Target, methylglyoxal synthase from Panacibacter: MEKGNMTTVKRIAITAQEHKKTELIEWSYFKREALAKHQLIATGTTADIIEGTVDVPVQKILSGAVGGYTQLATMIEEGKIDALIFFSDAMKDSFNNSDIRKLLELAISHNIIVCCNRTTADYVMDSILMNESYTPEGPAYIPASKKGALTAVAEDEIKLAV

Starting design, a 93-residue minibinder: SNITVAETFEEQIELLEEHIADGKTDKKTRKKAKKVLKEVKKGLKKGKKEGDSEENKKGIREAFKKLFKVLRDNPPIMLRLIRLQLLFLDQNQ

Computed backbone of the complex, before any changes:
């Protein structure tokens, strides 16, 4: 199994665009008992507040605006993130921000848990699977920037699966 | 400097004190919360007088963590605390 194996303790990245910060932090309070079972990573000063609402250590990285999304993308690429909770205001903001586009592309291609709104995050955090080991299906796609020659092989496999 | 945000923050602290005093929180919890809020108010007064040092801002953040622990079982107060801490952190970014 590639870097997709998830233990019973998930590594959860938690971040939001500015307009969704309040909702994200309020959500963390309501889901504090579920979140406290896992390792939490969050961007910027939001990490400090979530550490208070959940009452467990939170790894603080840069804010998204100044490199935090790039740090998360790197962590996903290295297989260090099991779930991305990313409250985004709209696809327009995601489309206009290349760091966010890259972050989401990597989360999708690595087949990790991705929650882009509160409803999905509610369902995911209440899922029994969050507290169990889980082996997601490995990526069917290898980004061209990473594996030029092997990209052709992976694309052939995806094409046959359709 | 523009002190309008600080005045709004102090108004929100007063509203929080009133909300805590409304009697839905037990007396022991209210007393603990009021003591920690005095530390927040001291930090705000010091920042207004001397400017906000990183040490002073850290002290206020730690006081908020204490408030979160004391008030965790009261959702309306917790939601107000979250919004209050966000207001404080936004003014200091």
């Amino acid at each position: 199994m590639e870097k997709g194996n998830m233990t019973t303790v998930k590594r959860i990245a938690i971040t939001a665009q500015e307009h969704k910060k309040t909702e994200l932090i309020e959500w963390s309070y309501f889901k504090r008992e579920a979140l406290a079972k896992h390792q939490l990573i969050a961007t910027g000063t939001t990490a400090d507040i979530i550490e208070g609402t959940v009452d467990v250590p939170v790894q603080k990285i840069l804010s998204g605006a100044v490199g935090g999304y790039t740090q998360l993308a790197t962590m996903i690429e290295e297989g260090k993130i099991d779930a991305l909770i990313f409250f985004s205001d709209a696809m327009k903001d995601s489309f206009n921000n290349s760091d966010i586009r890259k972050l989401l592309e990597l989360a999708i291609s690595h087949n990790i848990i991705v929650c882009c709104n509160r409803t999905t995050a509610d369902y995911v955090m209440d899922s029994i699977l969050m507290n169990e080991s889980y082996t997601p299906e490995g990526p069917a796609y290898i980004p061209a920037s990473k594996k030029g020659a092997l990209t052709a092989v992976a694309e052939d496999e995806i094409k046959l699966a359709v | 400097s523009n002190i309008t945000v600080a005045e709004t923050f102090e108004e929100q602290i007063e509203l929080l004190e009133e909300h805590i005093a409304d009697g839905k929180t037990d007396k022991k919890t209210r007393k603990k919360a009021k003591k920690v809020l005095k530390e927040v108010k001291k930090g705000l007064k010091k920042g207004k007088k001397e400017g906000d040092s990183e040490e002073n801002k850290k002290g206020i953040r730690e006081a908020f963590k204490k408030l979160f622990k004391v008030l965790r079982d009261n959702p309306p107060i917790m939601l107000r605390l979250i919004r209050l801490q966000l207001l404080f952190l936004d003014q200091n970014q």

The site was a mostly helical surface where target I25, Y29, F30 and I49 lay among polar and charged residues, including E18, K21, E26, T45 and D55. The binder faced it with helices 3 and 4 and its C-terminal tail. All structures and effects described here were computed predictions, with nothing measured in a laboratory. Each round applied mutations to the parent sequence, the best binder up to that point.

Round 1 introduced Q85N and L89A in helix 4, and computed binding went up. N85 kept the packing Q85 had made on target I49, while A89 retained target T45 but no longer reached I49. Binder L86 gained target K21, and Q93 lost its hydrogen bond to target T45. Shorter side chains may have let the helix settle more comfortably. Both mutations were carried forward.

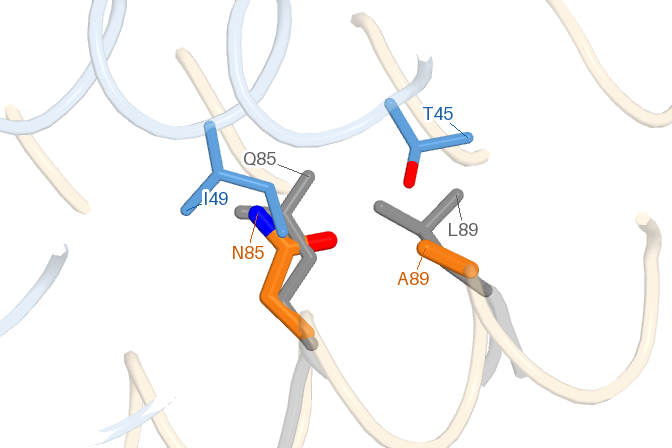
L89A and Q85N beside target T45 and I49, with old side chains in gray, new ones in orange and target residues in blue. Dashes in these pictures mark polar contacts in a single prediction; the description keeps to bonds found in a majority of the models.

Round 2 paired I82R with A89Q. Computed binding fell sharply, and no reliable bound arrangement emerged. I82 had sat centrally against target I25, E26, Y29 and T53, and A89 against target T45. A long, charged arginine probably suited that largely nonpolar packing poorly, although the larger glutamine could also have contributed.

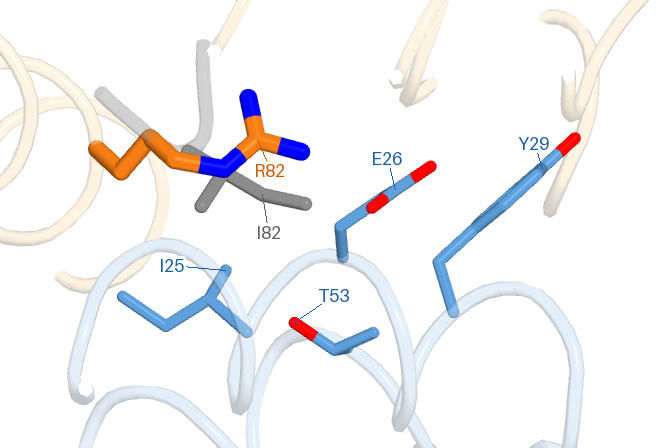
I82R with target I25, E26, Y29 and T53.

With L79A and R83A in round 3, computed binding dropped steeply and the binder's placement became uncertain. L79 had packed on target E26 and F30, while R83, one helical turn away, had touched target T22 and formed a salt bridge with E26. The alanines presumably removed both nonpolar cover and charge pairing around this glutamate.

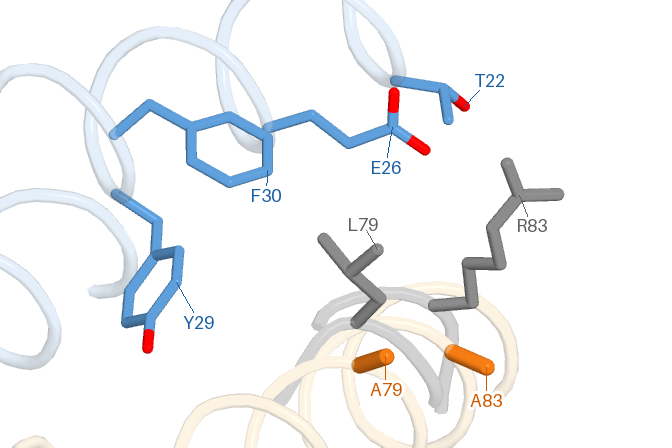
L79A and R83A with target T22, E26, Y29 and F30.

R72H and N85L, in round 4, sent computed binding far down, leaving no dependable model of the complex. From helix 3, R72 had made a backbone hydrogen bond to target Y29 and a salt bridge with target D55. Histidine, shorter and mostly neutral, would struggle to replace that salt bridge. Its effect could not be separated from that of leucine replacing N85 beside target I49.

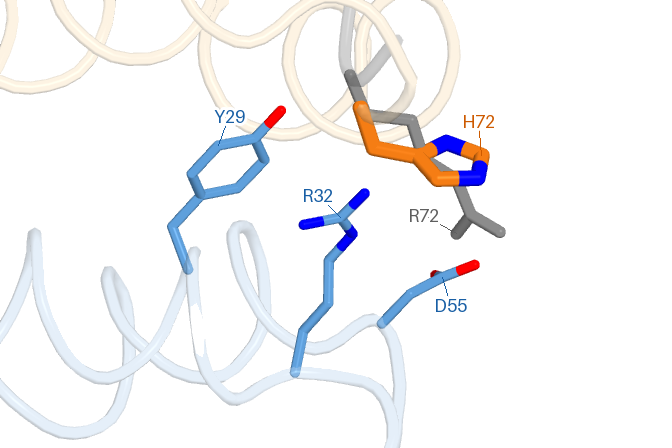
R72H with target Y29, R32 and D55.

Round 5 tested L79Y and L86D, and computed binding went down by a wide margin, with the binding geometry unresolved. L86 had rested on target K21, T22, I25 and I49. Burying an aspartate against those isoleucines would likely be costly, and the tyrosine may also have been too bulky for the space L79 occupied by target E26 and F30.

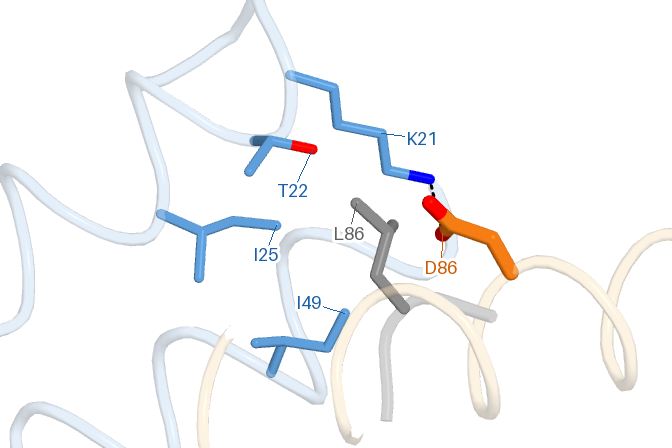
L86D with target K21, T22, I25 and I49.

Round 6 combined P75Y and D90E, producing a large fall in computed binding. P75, at the start of helix 4, had packed on target Y29. The tyrosine kept that contact and added target F30, but binder L79 lost F30, suggesting that the ring displaced existing packing. E90, like D90 before it, left a negative charge near target E18.

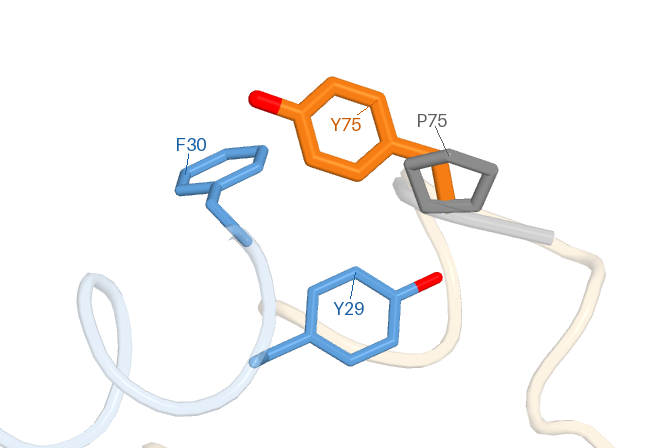
P75Y with target Y29 and F30.

After K69S and R83A in round 7, computed binding was much lower. K69 had only grazed target D55, whereas R83 had held the salt bridge to target E26, and neither replacement made a stable contact. The binder shifted, and its L79, I82 and L86 lost target F30, E26 and K21, respectively. R83A was shared with round 3, making it the likelier cause, though it was never tested alone.

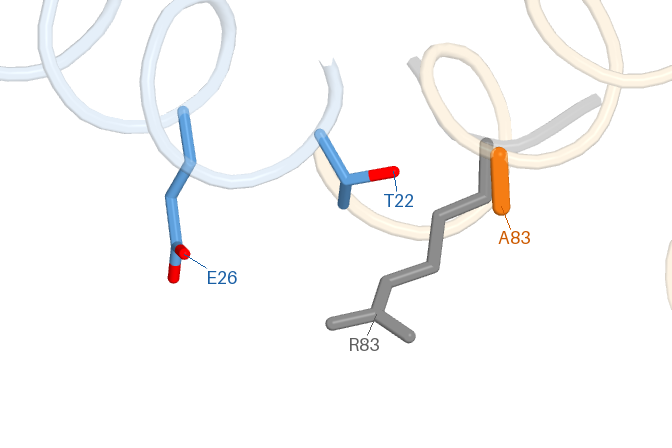
R83A with target T22 and E26.

Round 8 brought F68M and D90R, and computed binding rose. In helix 3, M68 kept the phenylalanine's packing on target G52 and T53 but gave up I49. Near the end of helix 4, R90 replaced a like-charge approach to target E18 with a salt bridge and a hydrogen bond to its backbone. Relief of that repulsion was a plausible explanation, and both mutations entered the parent sequence.

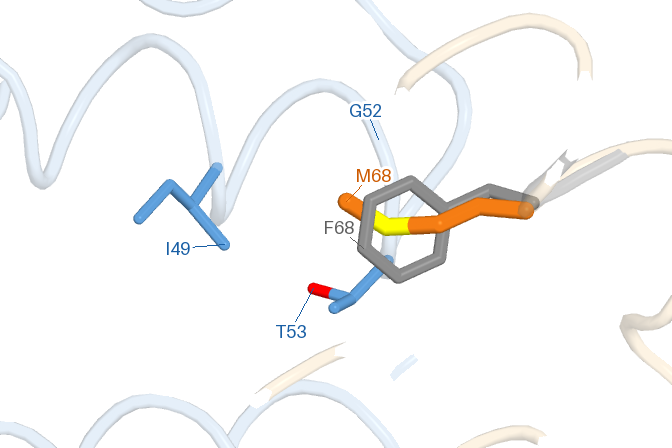
F68M with target I49, G52 and T53.

K69H and L79H left computed binding about level in round 9. H69 formed a hydrogen bond to target D55, which the lysine had scarcely reached. H79 stayed on target E26 but lost F30, and binder R72 stopped packing on target R32. Either the gain offset the losses or these contacts mattered little. The parent sequence was kept.

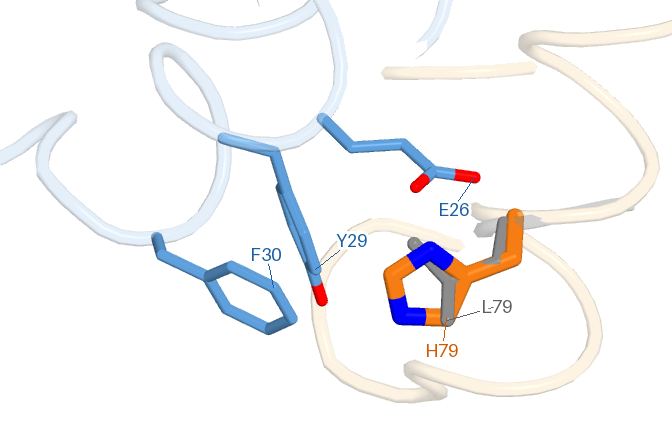
L79H with target E26, Y29 and F30.

In round 10, L79A and I82L lowered computed binding greatly. L82 reached the same target residues as the isoleucine, but A79 lost target F30 and only brushed E26. Binder R72 also lost packing on target R32 and D55. Since histidine had been tolerated at 79, the alanine may simply have been too small, though leucine's different branching at 82 could also have mattered.

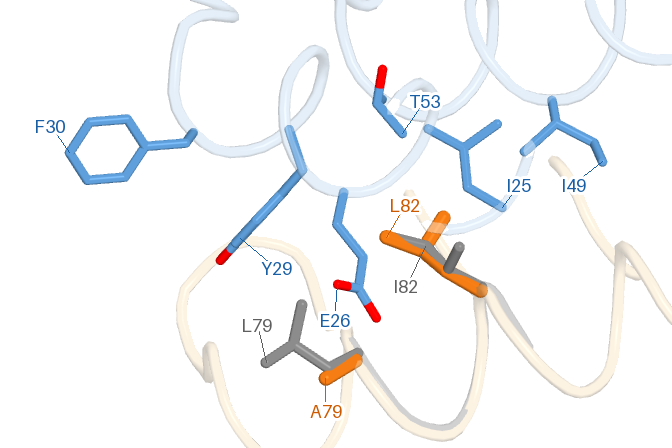
I82L and L79A with target I25, E26, Y29, F30, I49 and T53.

Round 11 made N74Y and I82H, and computed binding declined heavily. Loop position 74 made only glancing contact with target Y29 before and after. H82 kept target I25 and T53 but lost E26 and Y29. Binder R72 lost packing on target R32 and D55 and a hydrogen bond to the target G52 backbone, although K69 gained a salt bridge with D55. A flat, polar ring probably filled the central position less well than isoleucine.

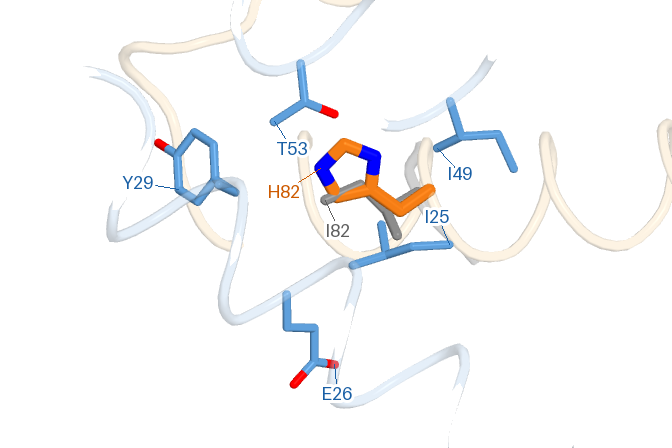
I82H with target I25, E26, Y29, I49 and T53.

For M68F and L86I in round 12, computed binding was essentially unchanged. The restored phenylalanine regained target I49, while I86 kept target T22 and I25 but lost K21 and I49. Binder R72 lost its packing on target R32. Coverage of I49 thus passed from one helix to the other, which may explain the even result. Neither mutation was retained.

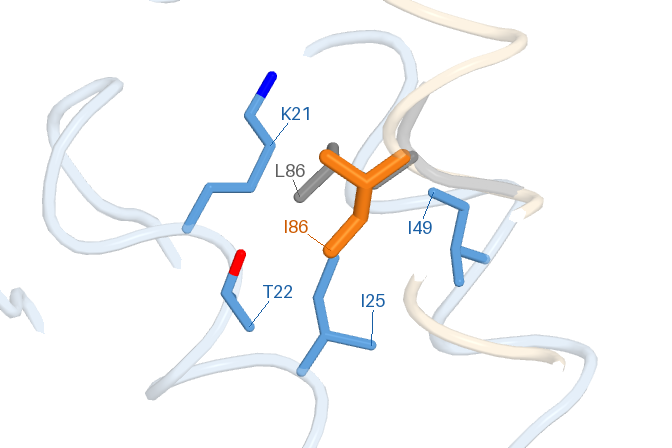
L86I with target K21, T22, I25 and I49.

Round 13 introduced F88W and Q93E, and computed binding increased. Position 88 had no persistent target contact with either ring. The terminal Q93 had only skimmed target E18, but E93 formed a salt bridge with target K21 and both packed on and hydrogen-bonded to target T45. Anchoring of the tail was the likelier explanation, although an indirect role for W88 remained possible. Both joined the parent sequence.

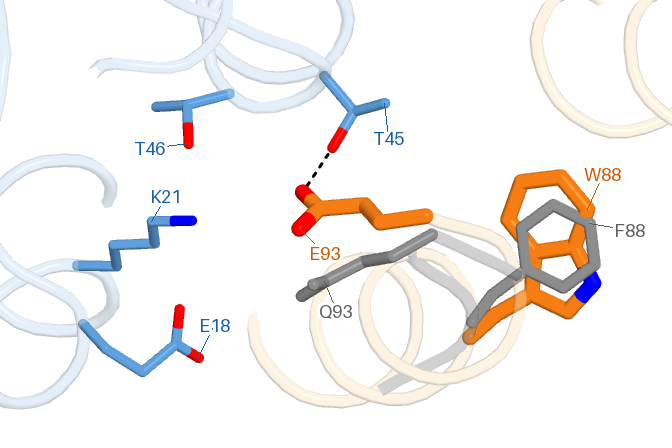
Q93E and F88W with target E18, K21, T45 and T46.

The charge reversals E14K and E62K in round 14 made no clear difference to computed binding. These positions, in helices 1 and 3, did not consistently touch the target with either charge, which probably accounted for their tolerance. The parent sequence stood.

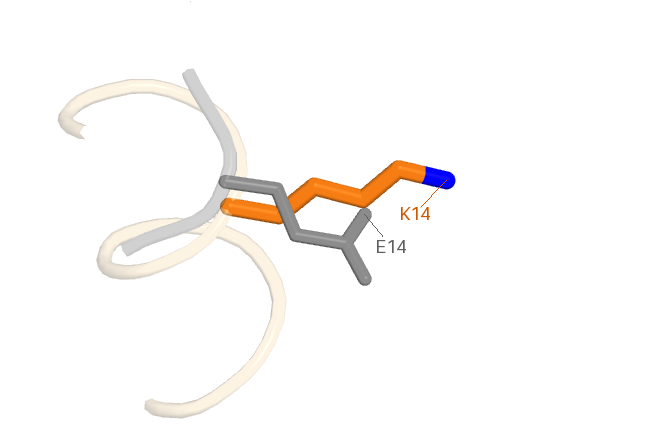
E14K, with no target residue close enough to be drawn.

Round 15 applied M68H and A89L, and computed binding went down strongly. H68 kept target G52 and gained I49 but lost T53, which both methionine and phenylalanine had covered. L89 kept target T45 and reached I49 again, as in the starting design. The added contacts may have crowded I49, or a polar ring may have suited position 68 poorly.

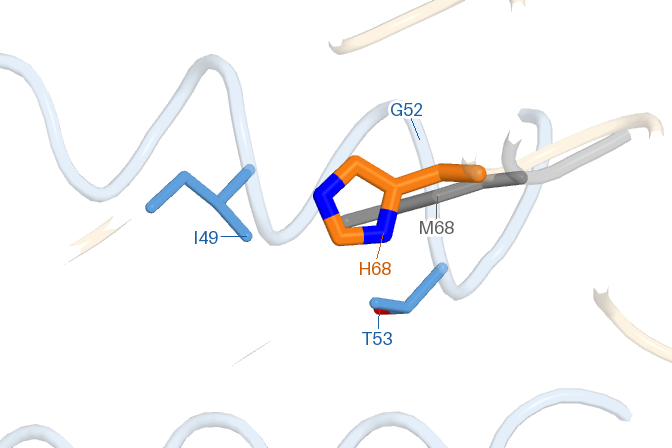
M68H with target I49, G52 and T53.

Computed binding held roughly steady with D52N and E62K in round 16. Neither binder loop position 52 nor helix position 62 engaged the target before or after. Binder E93 came near the like-charged target D48, with no evident cost. These mutations were not adopted.

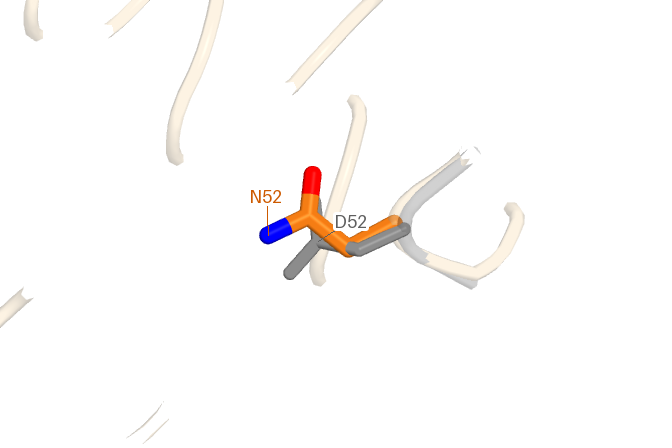
D52N, with no target residue close enough to be drawn.

Round 17 tested L79I and R90Q, and computed binding stayed about the same, so the parent sequence remained. I79 preserved the packing on target E26 and F30. Q90 gave up the salt bridge but still hydrogen-bonded to target E18, suggesting that a neutral hydrogen-bond donor could serve here in place of a positive charge.

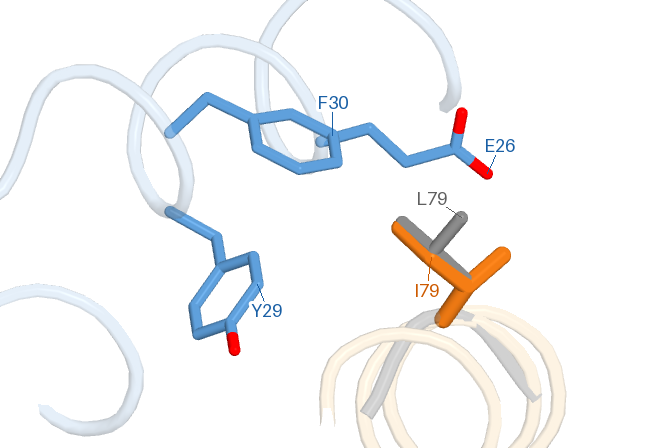
L79I with target E26, Y29 and F30.

The best design was the one from round 13, carrying F68M, Q85N, F88W, L89A, D90R and Q93E. Its computed binding was far above that of the start, and its interface was predicted with confidence.

Final design: SNITVAETFEEQIELLEEHIADGKTDKKTRKKAKKVLKEVKKGLKKGKKEGDSEENKKGIREAFKKLMKVLRDNPPIMLRLIRLNLLWARQNE

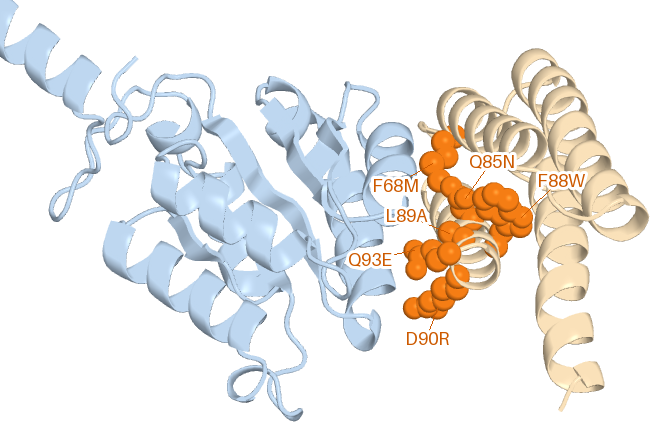
The final complex, with the target in pale blue, the binder in pale orange and side chains that differ from the start as orange spheres.

Because mutations came in pairs, the preferences at individual positions remained inferences. The predictions favored a nonpolar stripe along binder helix 4: P75 and M78 on target Y29, a medium-sized residue at 79 by target E26 and F30, isoleucine at 82 among target I25, Y29 and T53, and leucine or isoleucine at 86 over target T22 and I25. Compact N85 and A89 suited target I49 and T45, and methionine or phenylalanine at 68 covered target G52 and T53.

Around this core, the predictions favored complementary polar groups: binder R72 for target D55, R83 for target E26, arginine or glutamine at 90 for target E18, and E93 for target K21 and T45. Binder R61 and K65 also paired with target D48 and E51, but were never varied. They disfavored designs with charged residues at 82 or 86, histidine at 68 or 82, alanine at 79, a bulky ring at 75, longer side chains at 85 or 89, an acid facing target E18, or the loss of R72 or R83.